Engineer: What is the target?

Analyst: It is the galactitol-specific IIB component of a Bacillota phosphotransferase (PTS) system. The site comprises a threonine-rich loop, a short strand and a helix face.

Engineer: Here is the target sequence: MGKVKIMCVCGTGIATSTVVHNGVANMCKKNNIEYEIIQCKSLEVKSKLNTFSPDLIVSTTTISTTTTIPIISGIAFLSGVGLEKVEEQIITALKQTLGVI

And the starting nanobody: QVQLVESGGGLVQAGDSLTLSCAASGRTSDIETVGWFRQHPGKEREFVASIRWSDGDTYYADSVKGRFTISRDDVKNMVYLQMNSLKPEDTAVYYCAAAQYYTATGAAKYYSYWGQGTQVTVSS

Computed backbone of the complex, before any changes:
């Protein structure tokens, strides 16, 4: 099973980015999915899409750049509301990327 | 569980307009993206257009940009594809599809729910 590449986009401070990063990482580990995660700010998205080539974007801000990469809201990691739904969304997208579903 | 049913296909002349409809039912709160795909004879399904359920943001394949418009009625759980200036090259089976997350121009693999398809034939 391949390694997935995930880009976490946050428009706020380092603590917010860490919460989202750790939340996504924990979901990957729980589901036995090998992963690589980077954090980036909204202004970096276009360039990071080219250099990192992520399989999934998890974002707490609006992404204005057009992309074929799936985008999932990471707000649940900050609010604590809807974590079960966001996990389903993330894991479904990663499994679809890996071709296991 | 989400069910999608397409309608509105048919035979038209080049230059004509046609509107396709997609009715969504079931657990529609799980839908974040609705897309239209089409399949030409003997080929794989290709992306046509998508719309984000939450805000109506749209994206189009280059081959249909300026001619096709995707829209939604979130009260009726309907998605429409208005097809103008139709060409023989637009002849295909058109599929409505839905995904649980936002995927603008995404590959078919990201869409979990599919309709049965509706035939559009454009004669010259």
């Amino acid at each position: 099973m391949g390694k997935v590449k995930i880009m976490c986009v946050c428009g706020t401070g380092i603590a917010t980015s860490t919460v989202v990063h750790n939340g996504v990482a924990n979901m990957c580990k729980k589901n036995n999915i090998e992963y690589e995660i980077i954090q980036c700010k909204s202004l970096e998205v276009k360039s990071k899409l080219n250099t990192f080539s992520p399989d999934l974007i998890v974002s707490t801000t609006t992404i204005s750049t057009t992309t074929t990469i799936p985008i999932i809201s990471g707000i649940a990691f900050l609010s604590g509301v809807g974590l079960e739904k966001v996990e389903e969304q993330i894991i479904t997208a990663l499994k679809q990327t890996l071709g296991v579903i | 569980q989400v069910q999608l049913v397409e309608s509105g296909g048919g035979l038209v002349q080049a230059g004509d307009s046609l509107t396709l409809s997609c009715a969504a039912s079931g657990r529609t709160s799980d839908i974040e993206t609705v897309g239209w795909f089409r399949q030409h004879p003997g080929k794989e399904r290709e992306f046509v257009a998508s719309i984000r359920w939450s805000d109506g943001d749209t994206y189009y394949a280059d081959s249909v940009k300026g001619r096709f418009t995707i829209s939604r009625d979130d009260v009726k759980n309907m998605v429409y594809l208005q097809m103008n200036s139709l060409k023989p090259e637009d002849t295909a089976v058109y599929y409505c599809a839905a995904a649980q997350y936002y995927t603008a121009t995404g590959a078919a693999k990201y869409y979990s729910y599919w309709g049965q398809g509706t035939q559009v034939t454009v004669s010259s």

How do they meet?

Analyst: Every structure and binding outcome here is a model's output, not a measurement. Numbering is sequential along each chain rather than by an antibody scheme. In the nanobody's CDR3, Y101 lies against target P70, I72 and A93, Y102 pairs backbones with I71, and Y110 rests on P70. Binder Q100 hydrogen-bonds to target E88 and Q89, while Y101, K109 and S112 bond to Q96. In CDR2, Y59 meets target T66.

Engineer: Tell me if S29R with Y110D compromises binding.

Analyst: Yes, predicted binding is badly compromised. CDR1's S29 only grazed target K85, while Y110 covered P70, and the variant has no reliable placement. Trading a ring for a charge beside proline may be costly, as may arginine near lysine.

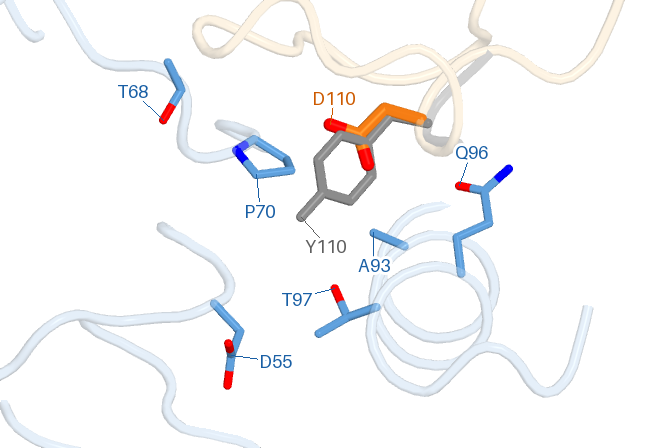
Y110D overlaid on the earlier pose near target P70 and Q96, with the old side chain gray, the new orange and target residues blue. The close-ups each come from a single predicted structure, whose polar contacts are dashed; the description keeps to bonds found in a majority of the models.

Engineer: Is Y102F, Y110F and S112T a downgrade from the starting design?

Analyst: No, the prediction is essentially a lateral move, so the start stays. Both rings keep their contacts, with target I71 and P70 respectively, and T112 still bonds to Q96. The tyrosine hydroxyls seem dispensable.

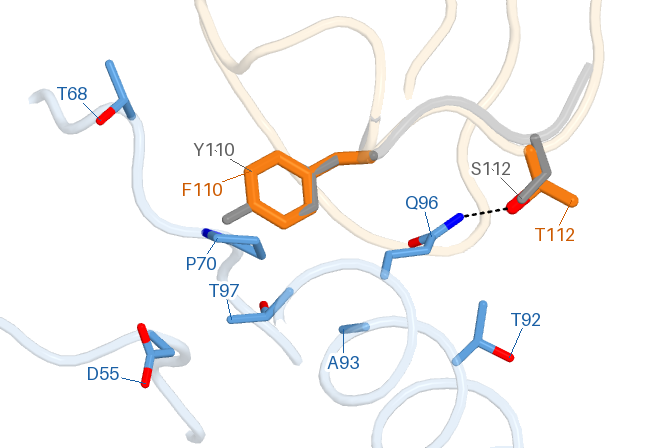
Y110F and S112T beside target P70 and Q96.

Engineer: Is the combination Y59D, Y101H and S112F deleterious?

Analyst: Yes, severely so in the model, which finds no dependable pose. Y59's ring against target T66 is gone, a smaller polar ring faces the nonpolar P70, I72 and A93, and F112's side chain cannot hydrogen-bond to Q96. Any could be responsible.

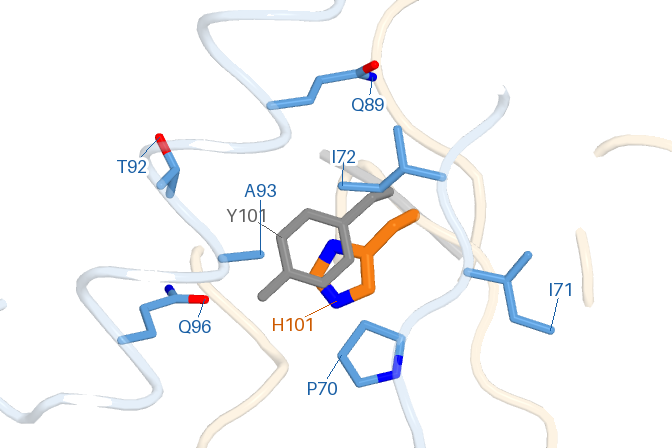
Y101H among target P70, I72, A93 and Q96.

Engineer: Estimate whether D57S, A104M and A107S improve, impair or maintain binding.

Analyst: They likely improve it, giving the best design so far. A104 hardly reached target T67, whereas the longer methionine lies against T66 and T67. Positions 57 and 107 make no lasting contact before or after, so methionine is the plausible, unproven contributor.

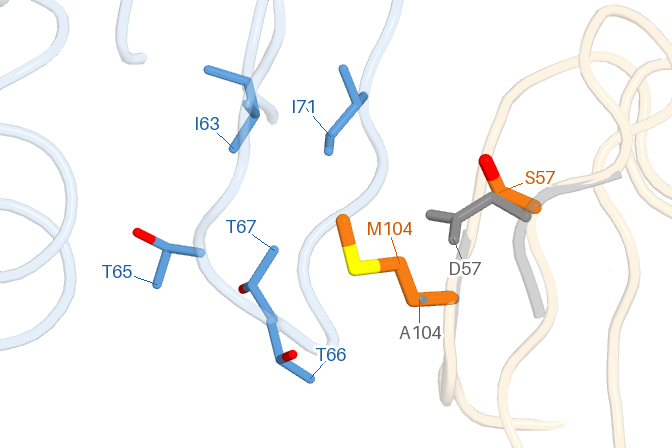
A104M and D57S, with target T65, T66 and T67.

Engineer: Are Y101R, Y102F and Y110Q predicted to improve on that?

Analyst: No, they are a big predicted setback, with no trustworthy pose. Y102F was tolerated earlier, so suspicion falls on replacing the rings that meet target P70 with charged or polar chains.

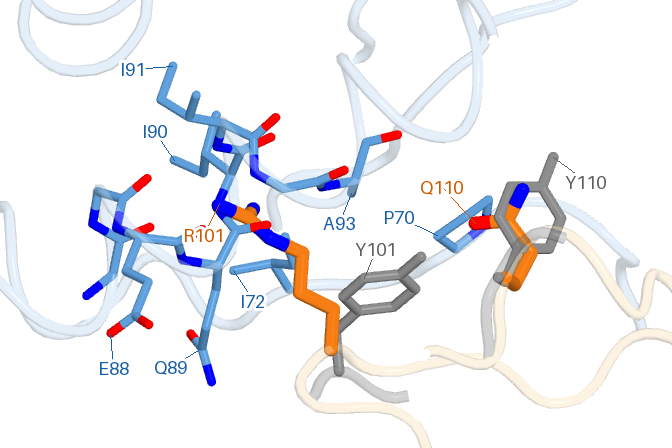
Y101R and Y110Q overlaid on the earlier pose near target P70, I72 and A93.

Engineer: Tell me if Y101F, M104A and T105D compromise binding.

Analyst: Yes, modelled binding is weaker. F101 keeps its nonpolar contacts but loses the bond to target Q96. A104 merely brushes the loop, and binder Y59 leaves T66. Although D105 settles against target T68 and Y110 against Q96, undoing the methionine may outweigh that.

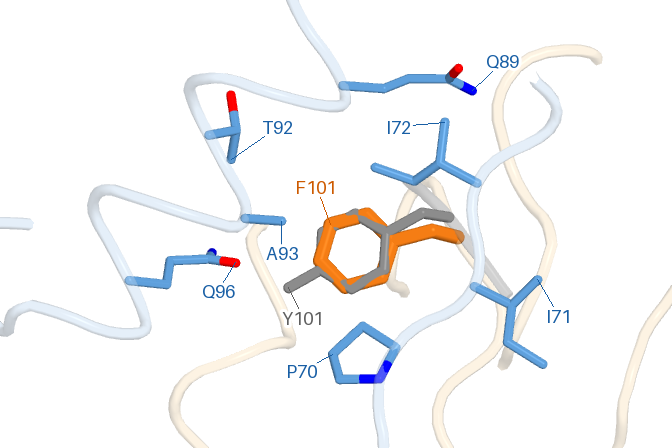
Y101F beside target P70, I72, A93 and Q96.

Engineer: Should D55G with Y101F be considered a downgrade?

Analyst: No, it is a predicted upgrade and becomes the best design so far. F101 still covers target P70, I72 and A93, so its lost bond to Q96 appears expendable. Binder position 55 has no steady contact either way, but E32 gains a salt bridge to target K85 and M104 reaches T65. Neither substitution can claim the gain alone.

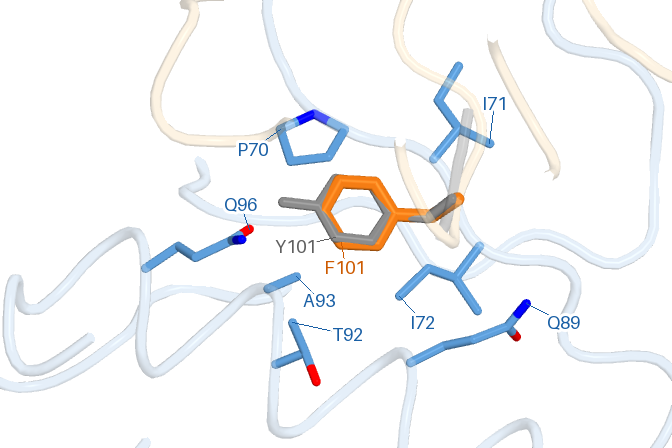
Y101F beside target P70, I72, A93 and Q96.

Engineer: Is T105L deleterious?

Analyst: No, it is predicted to be advantageous, and it carries forward. Threonine only skimmed target T67 and T68. Leucine nestles against T66 and T68, its backbone hydrogen-bonds to T67's, and binder M104 now meets I71. Leucine probably suits the threonines' methyl groups and seats the backbone for pairing.

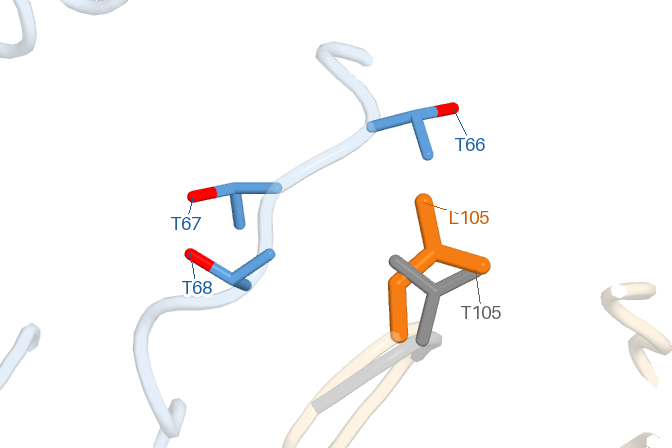
T105L with target T66, T67 and T68.

Engineer: Estimate the effect of Y110M with S112I.

Analyst: It likely impairs binding greatly, and no convincing pose emerges. The ring on target P70 and the hydroxyl bonding to Q96 disappear together, so nonpolar bulk alone seems a poor replacement.

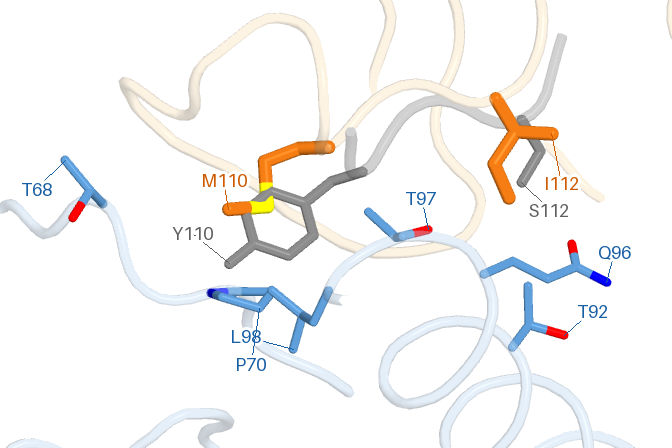
Y110M and S112I near target P70 and Q96.

Engineer: Would S29N, Y59N and F101G be an improvement?

Analyst: No, the model ranks them far lower and cannot place the binder with confidence. Previously S29's backbone bonded to target K85, Y59 met T66, and F101 covered P70, I72 and A93. Glycine offers that patch no side chain, a likely but unisolated cause.

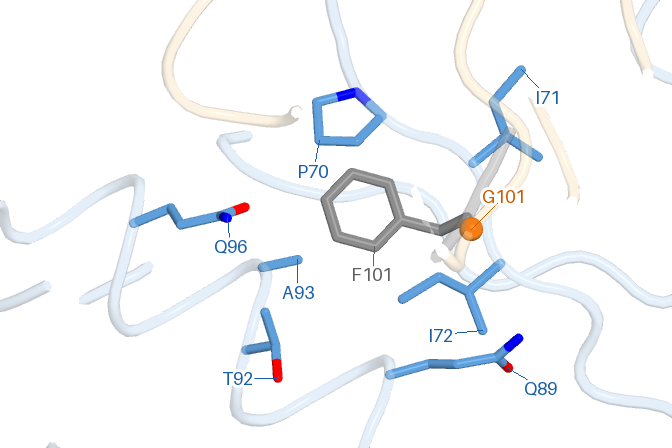
F101G overlaid on the earlier pose near target P70, I72 and A93.

Engineer: Tell me if Y102R with L105F compromises binding.

Analyst: Yes, heavily, by prediction. R102 preserves the contacts with target I71, but F105 keeps only T66, losing T68 and the backbone bond to T67. Binder Y59, Q100 and M104 lose T66, E88 and I71 respectively, though Y110 gains Q96. The rigid ring may fit the loop poorly.

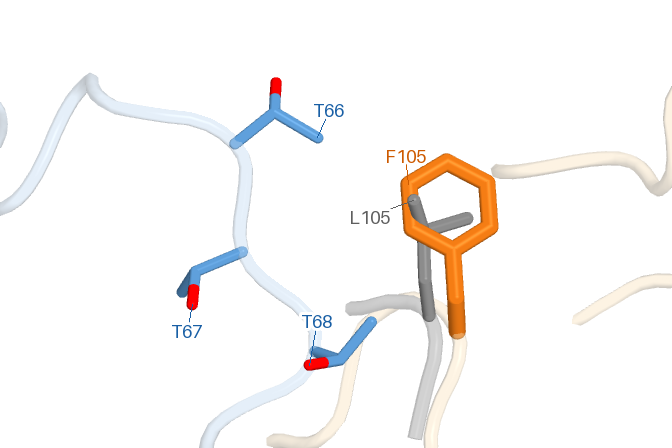
L105F with target T66, T67 and T68.

Engineer: Are M104G, L105P and K109R a downgrade?

Analyst: Yes, a steep predicted downgrade. Positions 104 and 105 give up their close contacts and just graze target T67 and T68; glycine lacks reach, and proline lacks a backbone NH. R109 bonds to T97's backbone instead of Q96. New helix contacts from binder F101 and Y110 apparently cannot compensate.

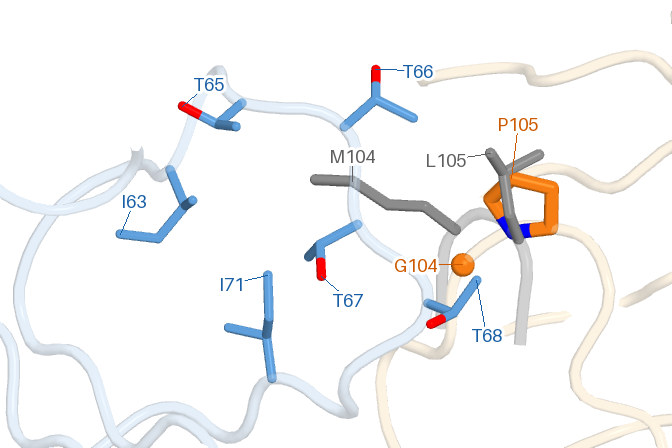
M104G and L105P near target T66, T67, T68 and I71.

Engineer: Is K109L deleterious?

Analyst: Yes, predicted binding drops sharply. The backbone bond to target Q96 survives, but binder Q100 loses E88 and L105 loses T68, while Y110 picks up T68's backbone and T97. CDR3 seems to shift, though the contacts don't show why lysine matters.

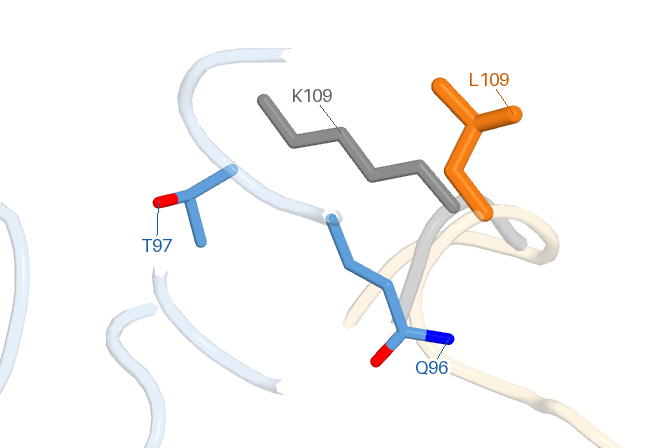
K109L beside target Q96 and T97.

Engineer: Estimate what L105D with Y110F does to binding.

Analyst: It likely impairs it substantially. F110 extends from target P70 to Q96 and T97, but D105 keeps only T68, losing T66 and the T67 backbone bond. Binder Y59 and M104 lose T66 and I71 respectively. As Y110F was tolerated before, aspartate is the likelier cause.

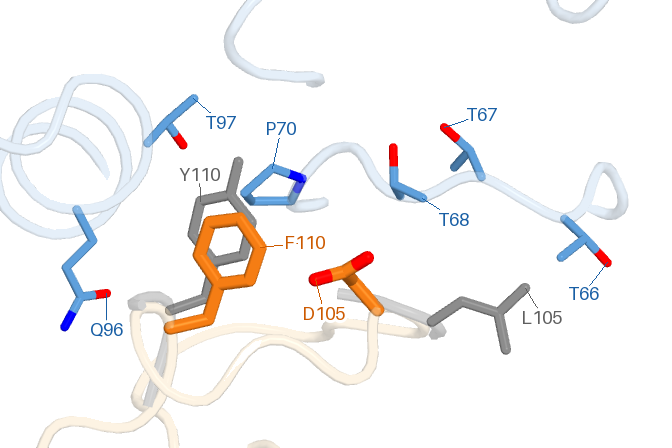
L105D and Y110F with target T66, T68, P70 and Q96.

Engineer: Are F101Y, L105T and G106A an improvement on the best design so far?

Analyst: No, they are a large predicted step backward. Y101 regains its bond to target Q96, but T105 scarcely meets T68 and A106 loses glycine's faint touch there. Binder M104 leaves I71, and K109 loses Q96. The restored hydroxyl apparently cannot offset a loosened loop.

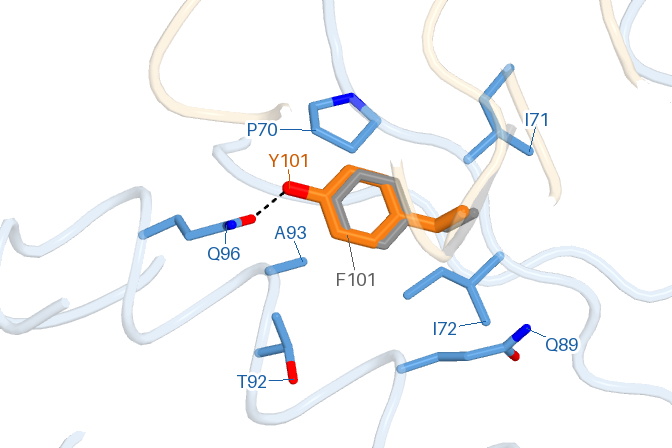
F101Y beside target P70, I72, A93 and Q96.

Engineer: Tell me if Y59S, L105I and G106P compromise binding.

Analyst: Yes, drastically in the model, which settles on no pose. All these positions faced target T66 or T68. Serine removes a ring, while isoleucine's branching and proline's rigidity could hinder backbone pairing with T67.

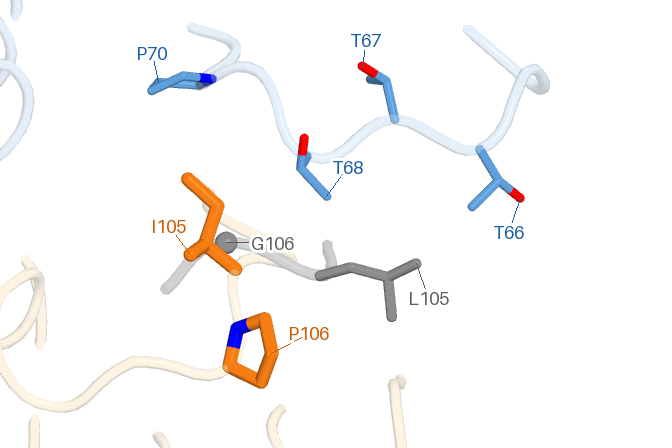
L105I and G106P near target T66, T67 and T68.

Engineer: Should Y59T, Q100D and L105P count as a downgrade?

Analyst: Yes, a major predicted one, without a credible pose. The side chains that met target T66 are replaced, and Q100's hydrogen bond to E88 gives way to possible repulsion between acids. Their effects cannot be separated.

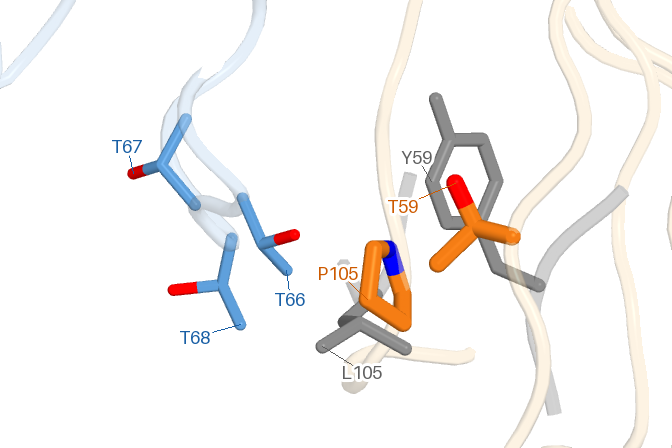
L105P and Y59T near target T66, T67 and T68.

Engineer: Is M104Q with Y110F deleterious?

Analyst: No, it is predicted to be advantageous, and both are kept. Q104 trades methionine's contacts with target T66 and I71 for a hydrogen bond to T67's backbone, while F110 keeps P70 and adds Q96. Position 104 may need reach more than greasiness, though the credit could be shared.

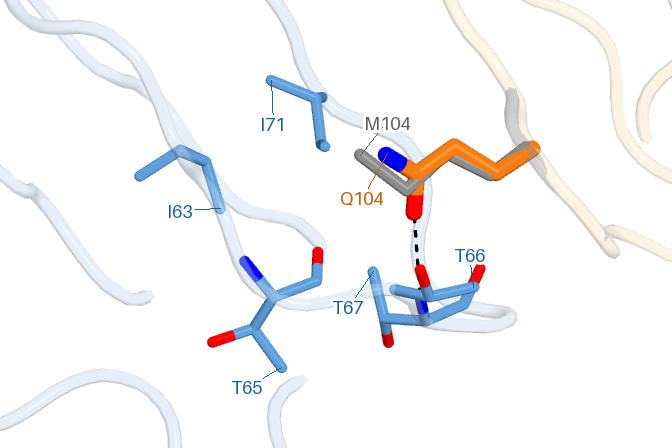
M104Q with target T66, T67 and I71.

Engineer: Which design is best overall?

Analyst: That one, whose predicted binding far exceeds the start's, with a confidently modelled interface. It carries D55G, D57S, Y101F, A104Q, T105L, A107S and Y110F.

Its sequence is: QVQLVESGGGLVQAGDSLTLSCAASGRTSDIETVGWFRQHPGKEREFVASIRWSGGSTYYADSVKGRFTISRDDVKNMVYLQMNSLKPEDTAVYYCAAAQFYTQLGSAKFYSYWGQGTQVTVSS

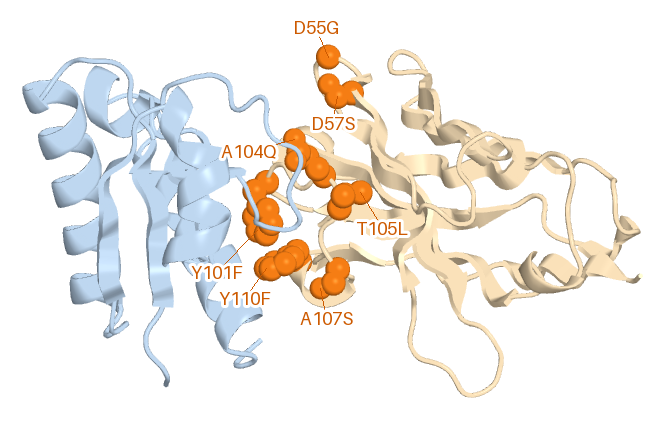
The final complex, target pale blue and binder pale orange, with side chains that differ from the start as orange spheres.

Engineer: What does this target want from a binder?

Analyst: The predictions favor aromatic rings at binder 101, over target P70, I72, T92 and A93, and at 110, over P70 and Q96; neither needs a hydroxyl. They favor an aromatic 102 pairing backbones with target I71. Against the threonine loop, they favor leucine at 105, the clearest single gain, a long neutral side chain at 104, and tyrosine at 59.

Around that core, the favored design keeps binder Q100 bonding to target E88 and Q89, E32 paired with K85, and K109 and a small hydroxyl-bearing residue at 112 bonding to Q96.

The predictions disfavor leucine at 109. On the weaker evidence of combined substitutions, they also argue against removing the rings at 59, 101 or 110, shrinking 104, replacing L105 or G106, and putting an acid at 100.